# A minibinder against an archaeal DUF3227 protein

The target is a DUF3227 domain-containing protein from a Nitrososphaeria archaeon, possibly one domain of the full chain.

Target sequence: MIGEVPPRDYVERLLRQWLLKLLGNTGLVALEYQLRKVLGKSPYQVFYENPNDLYNAFRTIFGEGAEALLRVLFSTMIREGAIDAPSPDEILVLMRRNDEDARKALLKMLRPSWV

Starting binder, 69 residues: VSEEEDFGGFEGLRDLTPEQMEILLRAIDDARERLRREGDPSQMSEDEVVRFFREVYRRAFEEYARAVA

The predicted pose of the binder on its target:
């Protein structure tokens, strides 16, 4: 269905792949440890279930640098067609909200491989 | 092109002891603090932000490797 939230496994793989491209293998593995320490579970699972929790984990780890990193991530994804959003700011606004409408709106912006 | 199952040497981070994990996490914090003195990521261009975070992790793993050698 067009405009539906993509499958969980696609959302999780997409986020991991773009973080990998951004940070490289070494950086990704380290970030995964940092996030798991804060979240108690997979950051990719958290992104799917509650993007605001993931946003807050980034804030906890990086403080002032969290939005800079996320902005570059989302800007790169927009540029490459992986996410359909007008700007990284639009995505960050949704991540800062802690409600199901924001979650669905954000996840619906993701472009499954068959789009 | 890279495979998710490729270990790249640091897939062994899943085998770290709690002590080794704390060494790595402390090295990451130290590297981030040093690099933050050179510039605020919130004021950086996209390329600078990527270099900043990649350098944080590169320095962290160098410190970690020395600490566990």
């Amino acid at each position: 269905m067009i405009g539906e939230v993509p499958p969980r496994d696609y959302v999780e793989r997409l986020l991991r792949q773009w973080l990998l491209k951004l940070l490289g293998n070494t950086g990704l593995v380290a970030l995964e440890y940092q996030l798991r320490k804060v979240l108690g579970k997979s950051p990719y699972q958290v992104f799917y279930e509650n993007p605001n929790d993931l946003y807050n984990a980034f804030r906890t780890i990086f403080g002032e640098g969290a939005e800079a990193l996320l902005r570059v991530l989302f800007s790169t994804m927009i540029r490459e067609g992986a996410i359909d959003a007008p700007s990284p700011d639009e995505i960050l606004v949704l991540m800062r909200r802690n409600d199901e409408d924001a979650r669905k709106a954000l996840l619906k912006m993701l472009r499954p491989s068959w789009v | 092109v890279s495979e998710e199952e490729d270990f790249g040497g640091f897939e062994g981070l899943r085998d770290l002891t709690p002590e080794q994990m704390e060494i790595l996490l402390r090295a990451i914090d130290d590297a981030r603090e040093r690099l933050r003195r050179e510039g605020d990521p919130s004021q950086m261009s996209e390329d600078e932000v990527v270099r900043f975070f990649r350098e944080v992790y590169r320095r962290a793993f160098e410190e970690y490797a020395r600490a566990v050698a």

The site is almost entirely helical. One stretch of the target presents L22, L23, G27, A30, Y33, Q34 and K37, and another presents F62, G65, A68, L69, V72, S75 and R79. All structures and outcomes here are computed, and none is measured in an assay. Each round edits the working design, the best so far, and is compared with it.

## Helix 3 and the flanking contacts

Round 1 makes E4N/V49A/F53V, and the computed result is much weaker binding. In the starting binder, V49 rests on target A68 and V72, F53 lies against target F62, G65 and L69, and E4 only grazes target R16. The variant cannot be placed reliably. Shrinking neighbouring hydrophobic side chains probably leaves this patch underfilled, although no edit is isolated.

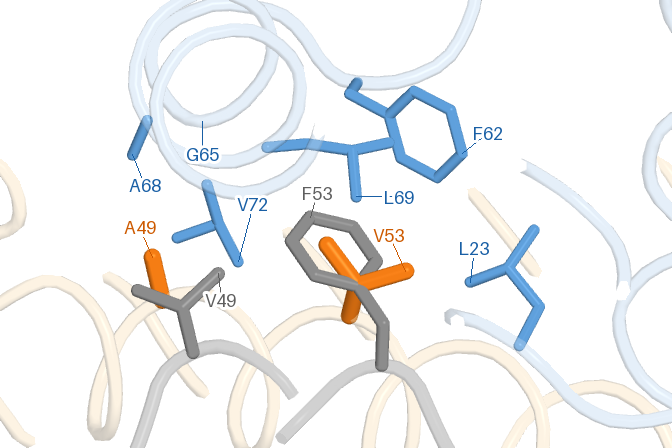
F53V and V49A near target F62, G65, A68, L69 and V72, with old side chains gray, new ones orange and target residues blue. Here and below, any dashes link polar atoms that lie close in one sampled model; some don't hold up in repeat predictions, and the text doesn't count them.

In round 2, the I28M/E46D/V49A variant has far poorer predicted recognition of the target, and its position is uncertain. Binder I28 originally touches target Q34, while binder E46 meets target V72, hydrogen bonds to S75 and forms a salt bridge with R79. V49A recurs from round 1, which makes lost packing a suspect without proving it.

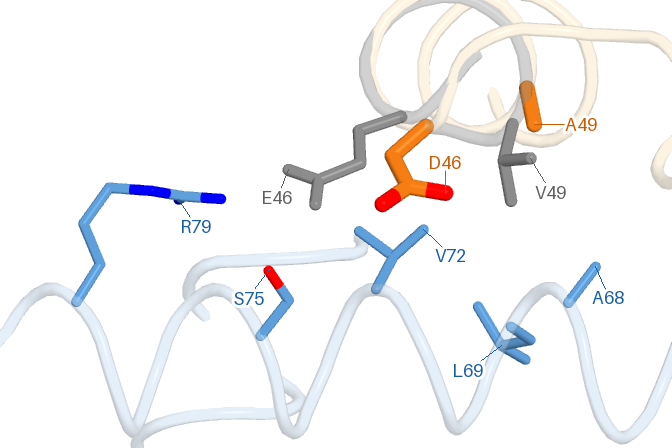
E46D and V49A, laid onto the earlier pose, near target A68, V72, S75 and R79.

Carrying L13W/R14I/F61H in round 3, the binder is predicted to be impaired in binding. Binder L13 and R14 make backbone hydrogen bonds to target Y33, L13 also lies against target V29 and Y33, and binder F61 covers target T26 and A30. No dependable arrangement emerges. Tryptophan may crowd helix 1, or histidine may be too polar a replacement for phenylalanine.

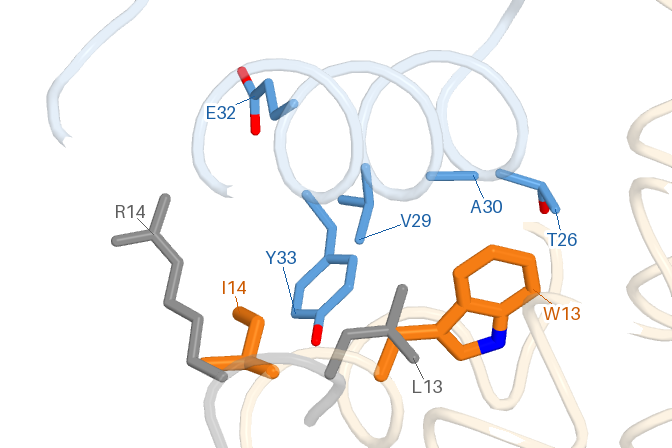
L13W and R14I near target V29, A30 and Y33.

Predicted binding strength for G8M/D40E/V49T, in round 4, seems lower than for the working design, and the new contacts are unresolved. Binder G8 only brushes target N25, and D40E keeps a negative charge at a position close to target E64. Threonine preserves the shape of V49 but would bring a hydroxyl to the nonpolar target A68 and V72, one possible cause.

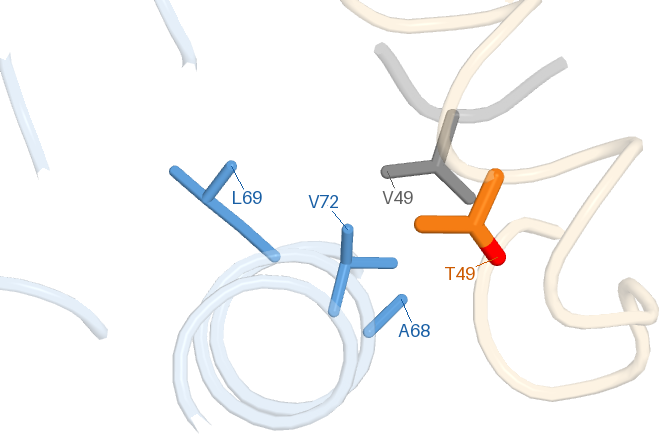
V49T near target A68, L69 and V72.

## The aromatic face of helix 3

In round 5, the modelled interface after E11I/D40N/Y57K is plausibly far less stable, with no well-defined binding mode. Binder E11 has no lasting target contact, and D40N would remove the like charge near target E64. Binder Y57, however, lies across target L23, G27, A30 and L31 and hydrogen bonds to Q34. A flexible, charged lysine seems ill suited to that mostly nonpolar surface.

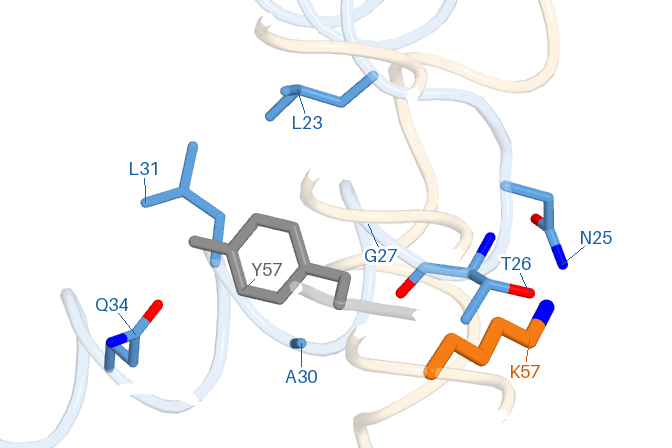
Y57K, laid onto the earlier pose, near target L23, G27, A30, L31 and Q34.

Round 6 makes Y57F alone, and the computation gives weaker binding. The ring remains and only the hydroxyl goes, yet the binder is no longer placed with confidence. This suggests that the hydrogen bond to target Q34 helps position the ring.

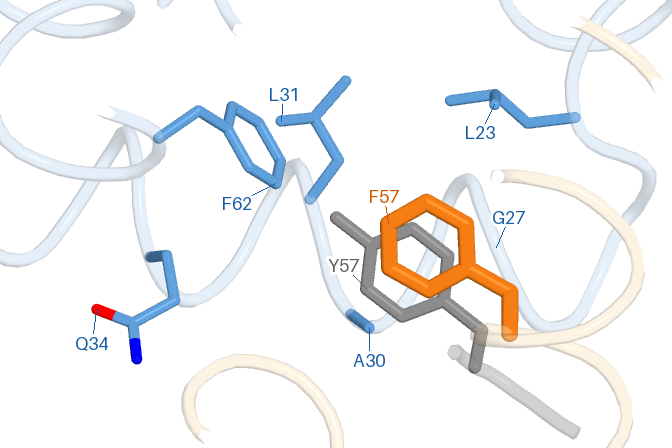
Y57F near target L23, G27, A30, L31 and Q34.

With F10T/F53W/F61Y in round 7, predicted recognition is poorer than in the working design. Binder F10 has no persistent contact, whereas F53 sits against target F62, G65 and L69, and F61 against target T26 and A30. Both of the latter positions stay aromatic but grow. They may have little spare room, though the variant's geometry is too uncertain to tell.

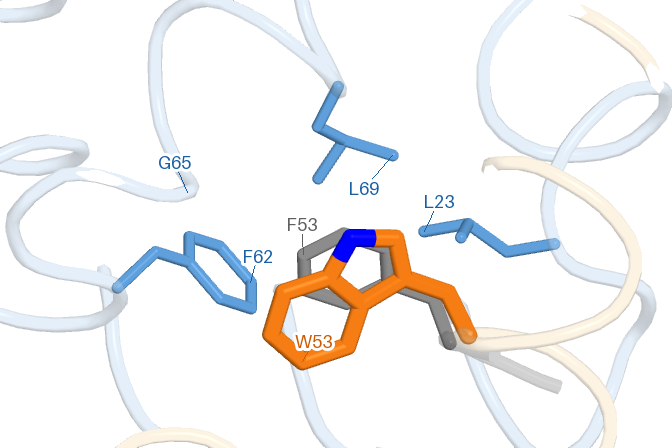
F53W near target L23, F62, G65 and L69.

The round 8 binder, carrying F10A/F53R/Y57E, is severely impaired in modelled binding and has no reliable placement. Charged groups replace the rings that cover target F62 and L69 on one side and target L23 and L31 on the other. Burying those charges would cost their hydration, a likelier cause than trimming the peripheral binder F10.

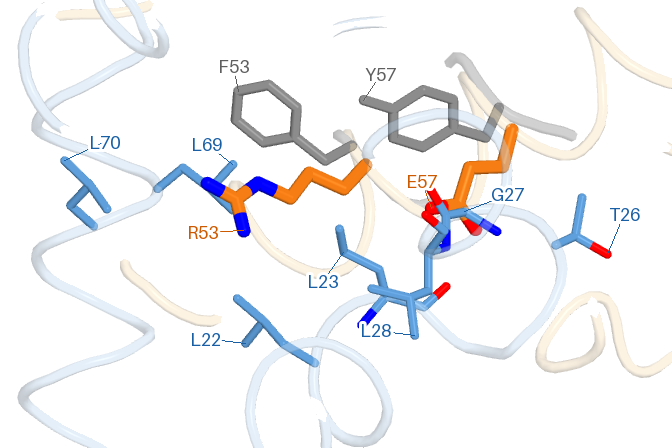
Y57E and F53R, laid onto the earlier pose, near target L22, L23, G27 and L69.

## Polar contacts and the binder's loops

For round 9's F7Y/R32H/R54L, computed binding strength seems far lower. Binder F7 merely skims target N25. Binder R32 hydrogen bonds to the backbone of target I61 and touches F62, and binder R54 bonds to the backbone of target K21 and L22 while resting on L23. The new contacts are unknown, but leucine's side chain cannot donate hydrogen bonds, and histidine lacks arginine's reach.

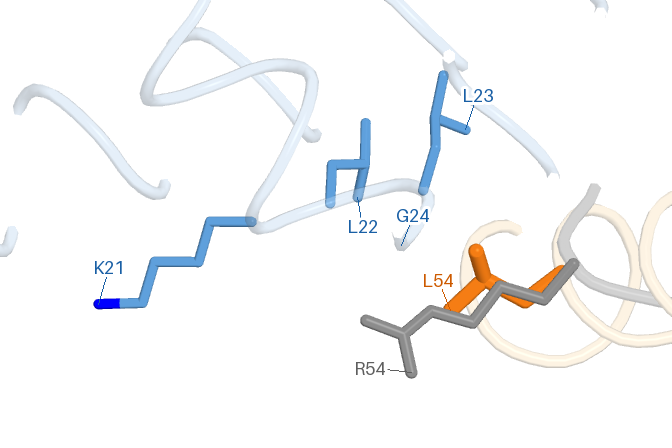
R54L near target K21, L22, L23 and G24.

After E4D in round 10, the predicted interface is plausibly about as stable as before. The shorter acid loses the glancing contact with target R16, while binder F10 comes to rest on target E32. This loop position appears to contribute little, and the edit is not kept.

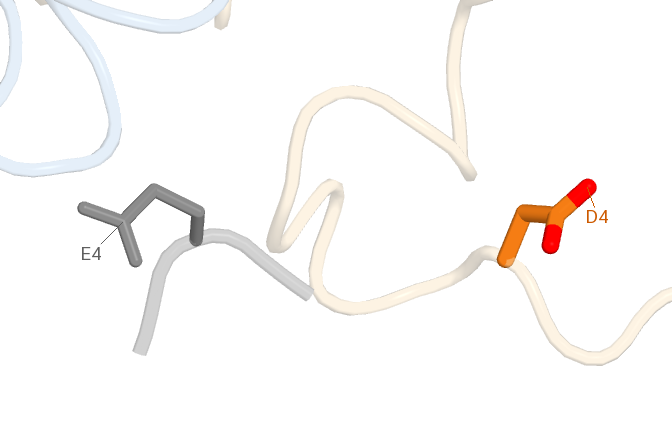
E4D, with the old binder laid onto the new pose and no target residue near enough to draw.

Computed for Y57E alone, in round 11, is much weaker binding, with no settled position on the target. Glutamate removes the ring and offers a charge to target L23, G27, A30 and L31. Together with the milder loss from Y57F, this suggests that both the ring and the hydroxyl of binder Y57 matter.

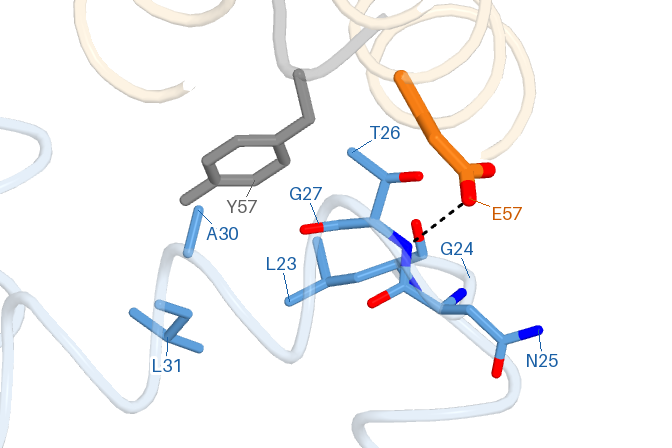
Y57E near target L23, G27, A30 and L31.

In the P41E variant of round 12, recognition is predicted to be far poorer. Binder P41 only lightly touches target G65 and A68, and the variant yields no trustworthy contacts, so the interface does not explain the size of the loss. Proline may shape the loop between binder helices 2 and 3.

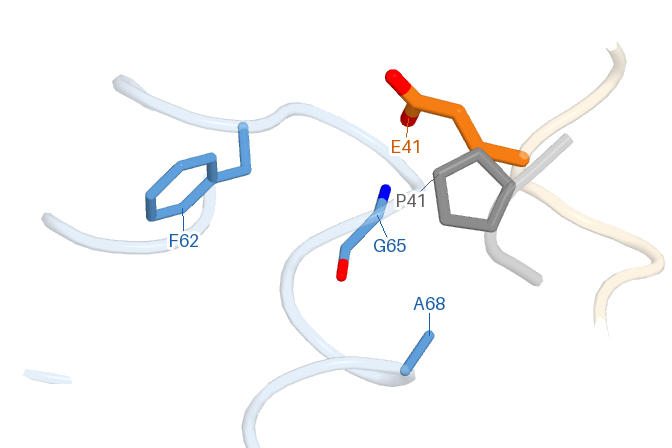
P41E near target F62, G65 and A68.

## Helix 2 and the rim of the interface

Carrying R36Y in round 13, the binder is greatly improved in predicted binding. Binder R36 makes only marginal contact with target E64, whereas the tyrosine hydrogen bonds to the backbone of target F62 and G65. Binder R32 meanwhile stops resting on target F62. A rigid ring probably holds its hydroxyl against the exposed backbone, where glycine has no side chain to obstruct it. R36Y enters the working design.

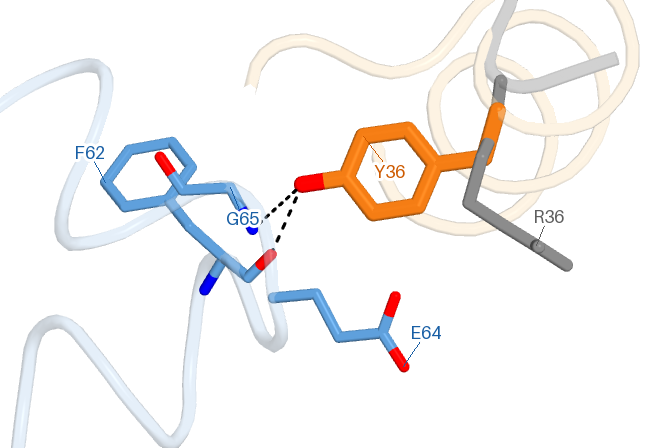
R36Y near target F62, E64 and G65.

In round 14, modelled binding strength for E4D/R32L/E46D seems higher than for the working design. At binder position 32, leucine trades the hydrogen bond to target I61 for nonpolar contact with target F62. Binder D46 keeps target V72 and S75 but loses the salt bridge to R79, and position 4 has no stable contact before or after. Binder Y36 now also lies on target G65, which binder P41 leaves, and binder V50 picks up contact with target L22.

Better packing around target F62 and G65 is a reasonable explanation, but no edit can be credited alone. All three are carried forward. Their result also shows that the losses in rounds 2 and 9 need not stem from E46D or from giving up the R32 hydrogen bond.

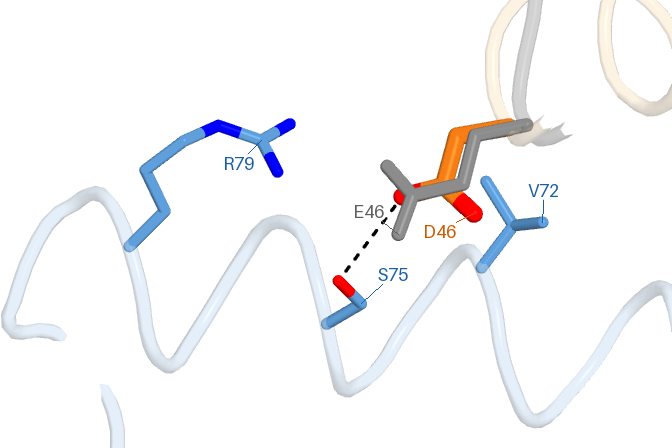
E46D near target V72, S75 and R79.

The computed interface after round 15's F10A/D15E/M21Q is plausibly more stable. Binder F10 grazes target N25 and T26, and the alanine grazes N25 and V29. Binder position 15 still just reaches target Y33, and Q21 lies against that ring as M21 did. These small shifts do not account for the gain. The edits join the working design together.

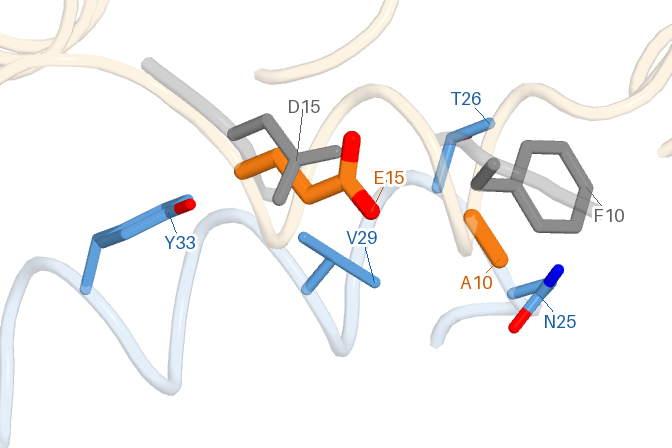
F10A and D15E near target N25, T26, V29 and Y33.

Round 16 makes L32P/P41L/F61Q, for which the computed outcome is much weaker binding and an unresolved complex. Proline may distort binder helix 2 where L32 meets target F62. Binder P41, which brushes target A68, loses its backbone constraint, and polar glutamine replaces the ring over target T26 and A30. Any of these could contribute, and none is kept.

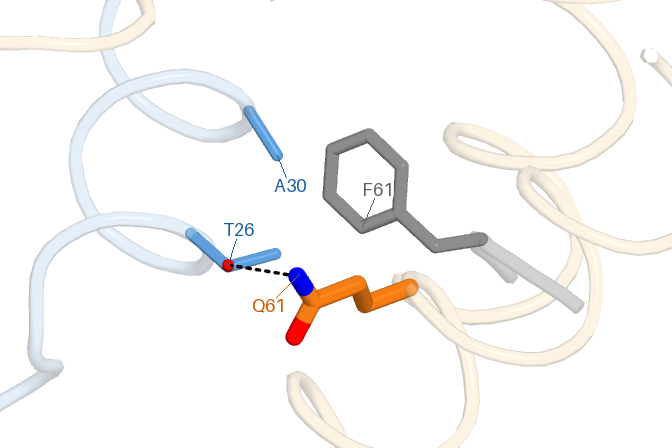
F61Q near target T26 and A30.

## The complex as a whole

The best design is that of round 15, carrying E4D/F10A/D15E/M21Q/R32L/R36Y/E46D. Its interface is modelled with confidence, and it is predicted to bind far better than the starting binder.

Final sequence: VSEDEDFGGAEGLRELTPEQQEILLRAIDDALERLYREGDPSQMSDDEVVRFFREVYRRAFEEYARAVA

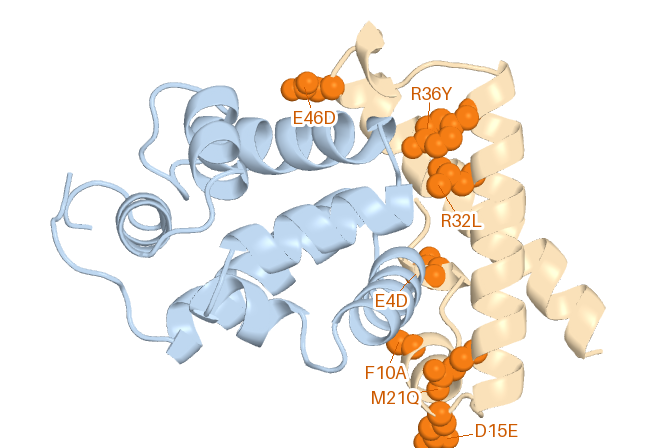
The whole final complex, with the target pale blue, the binder pale orange and side chains that differ from the start as orange spheres.

## What the target favors

The predictions favor tyrosine at binder positions 36 and 57, the first bonding to the backbone of target F62 and G65, the second covering target L23, G27 and A30 and bonding to Q34. Single edits support both, as they do proline at binder position 41.

Evidence from combined edits is less direct. It favors a close-fitting hydrophobic face, with binder L32 and F53 on target F62, V49 on target A68 and V72, and F61 on target T26 and A30, bordered by binder R54 on the backbone of target K21 and L22. The best design also retains binder L13 and L25 around target Y33 and the salt bridge from binder E22 to target K37, none tested alone. The salt bridge to target R79 appears dispensable.

The predictions argue against placing charge on the aromatic face, removing the hydroxyl of binder Y57 or replacing the loop proline. More tentatively, they disfavor resizing binder F53, making binder V49 smaller or polar, and putting proline within helix 2.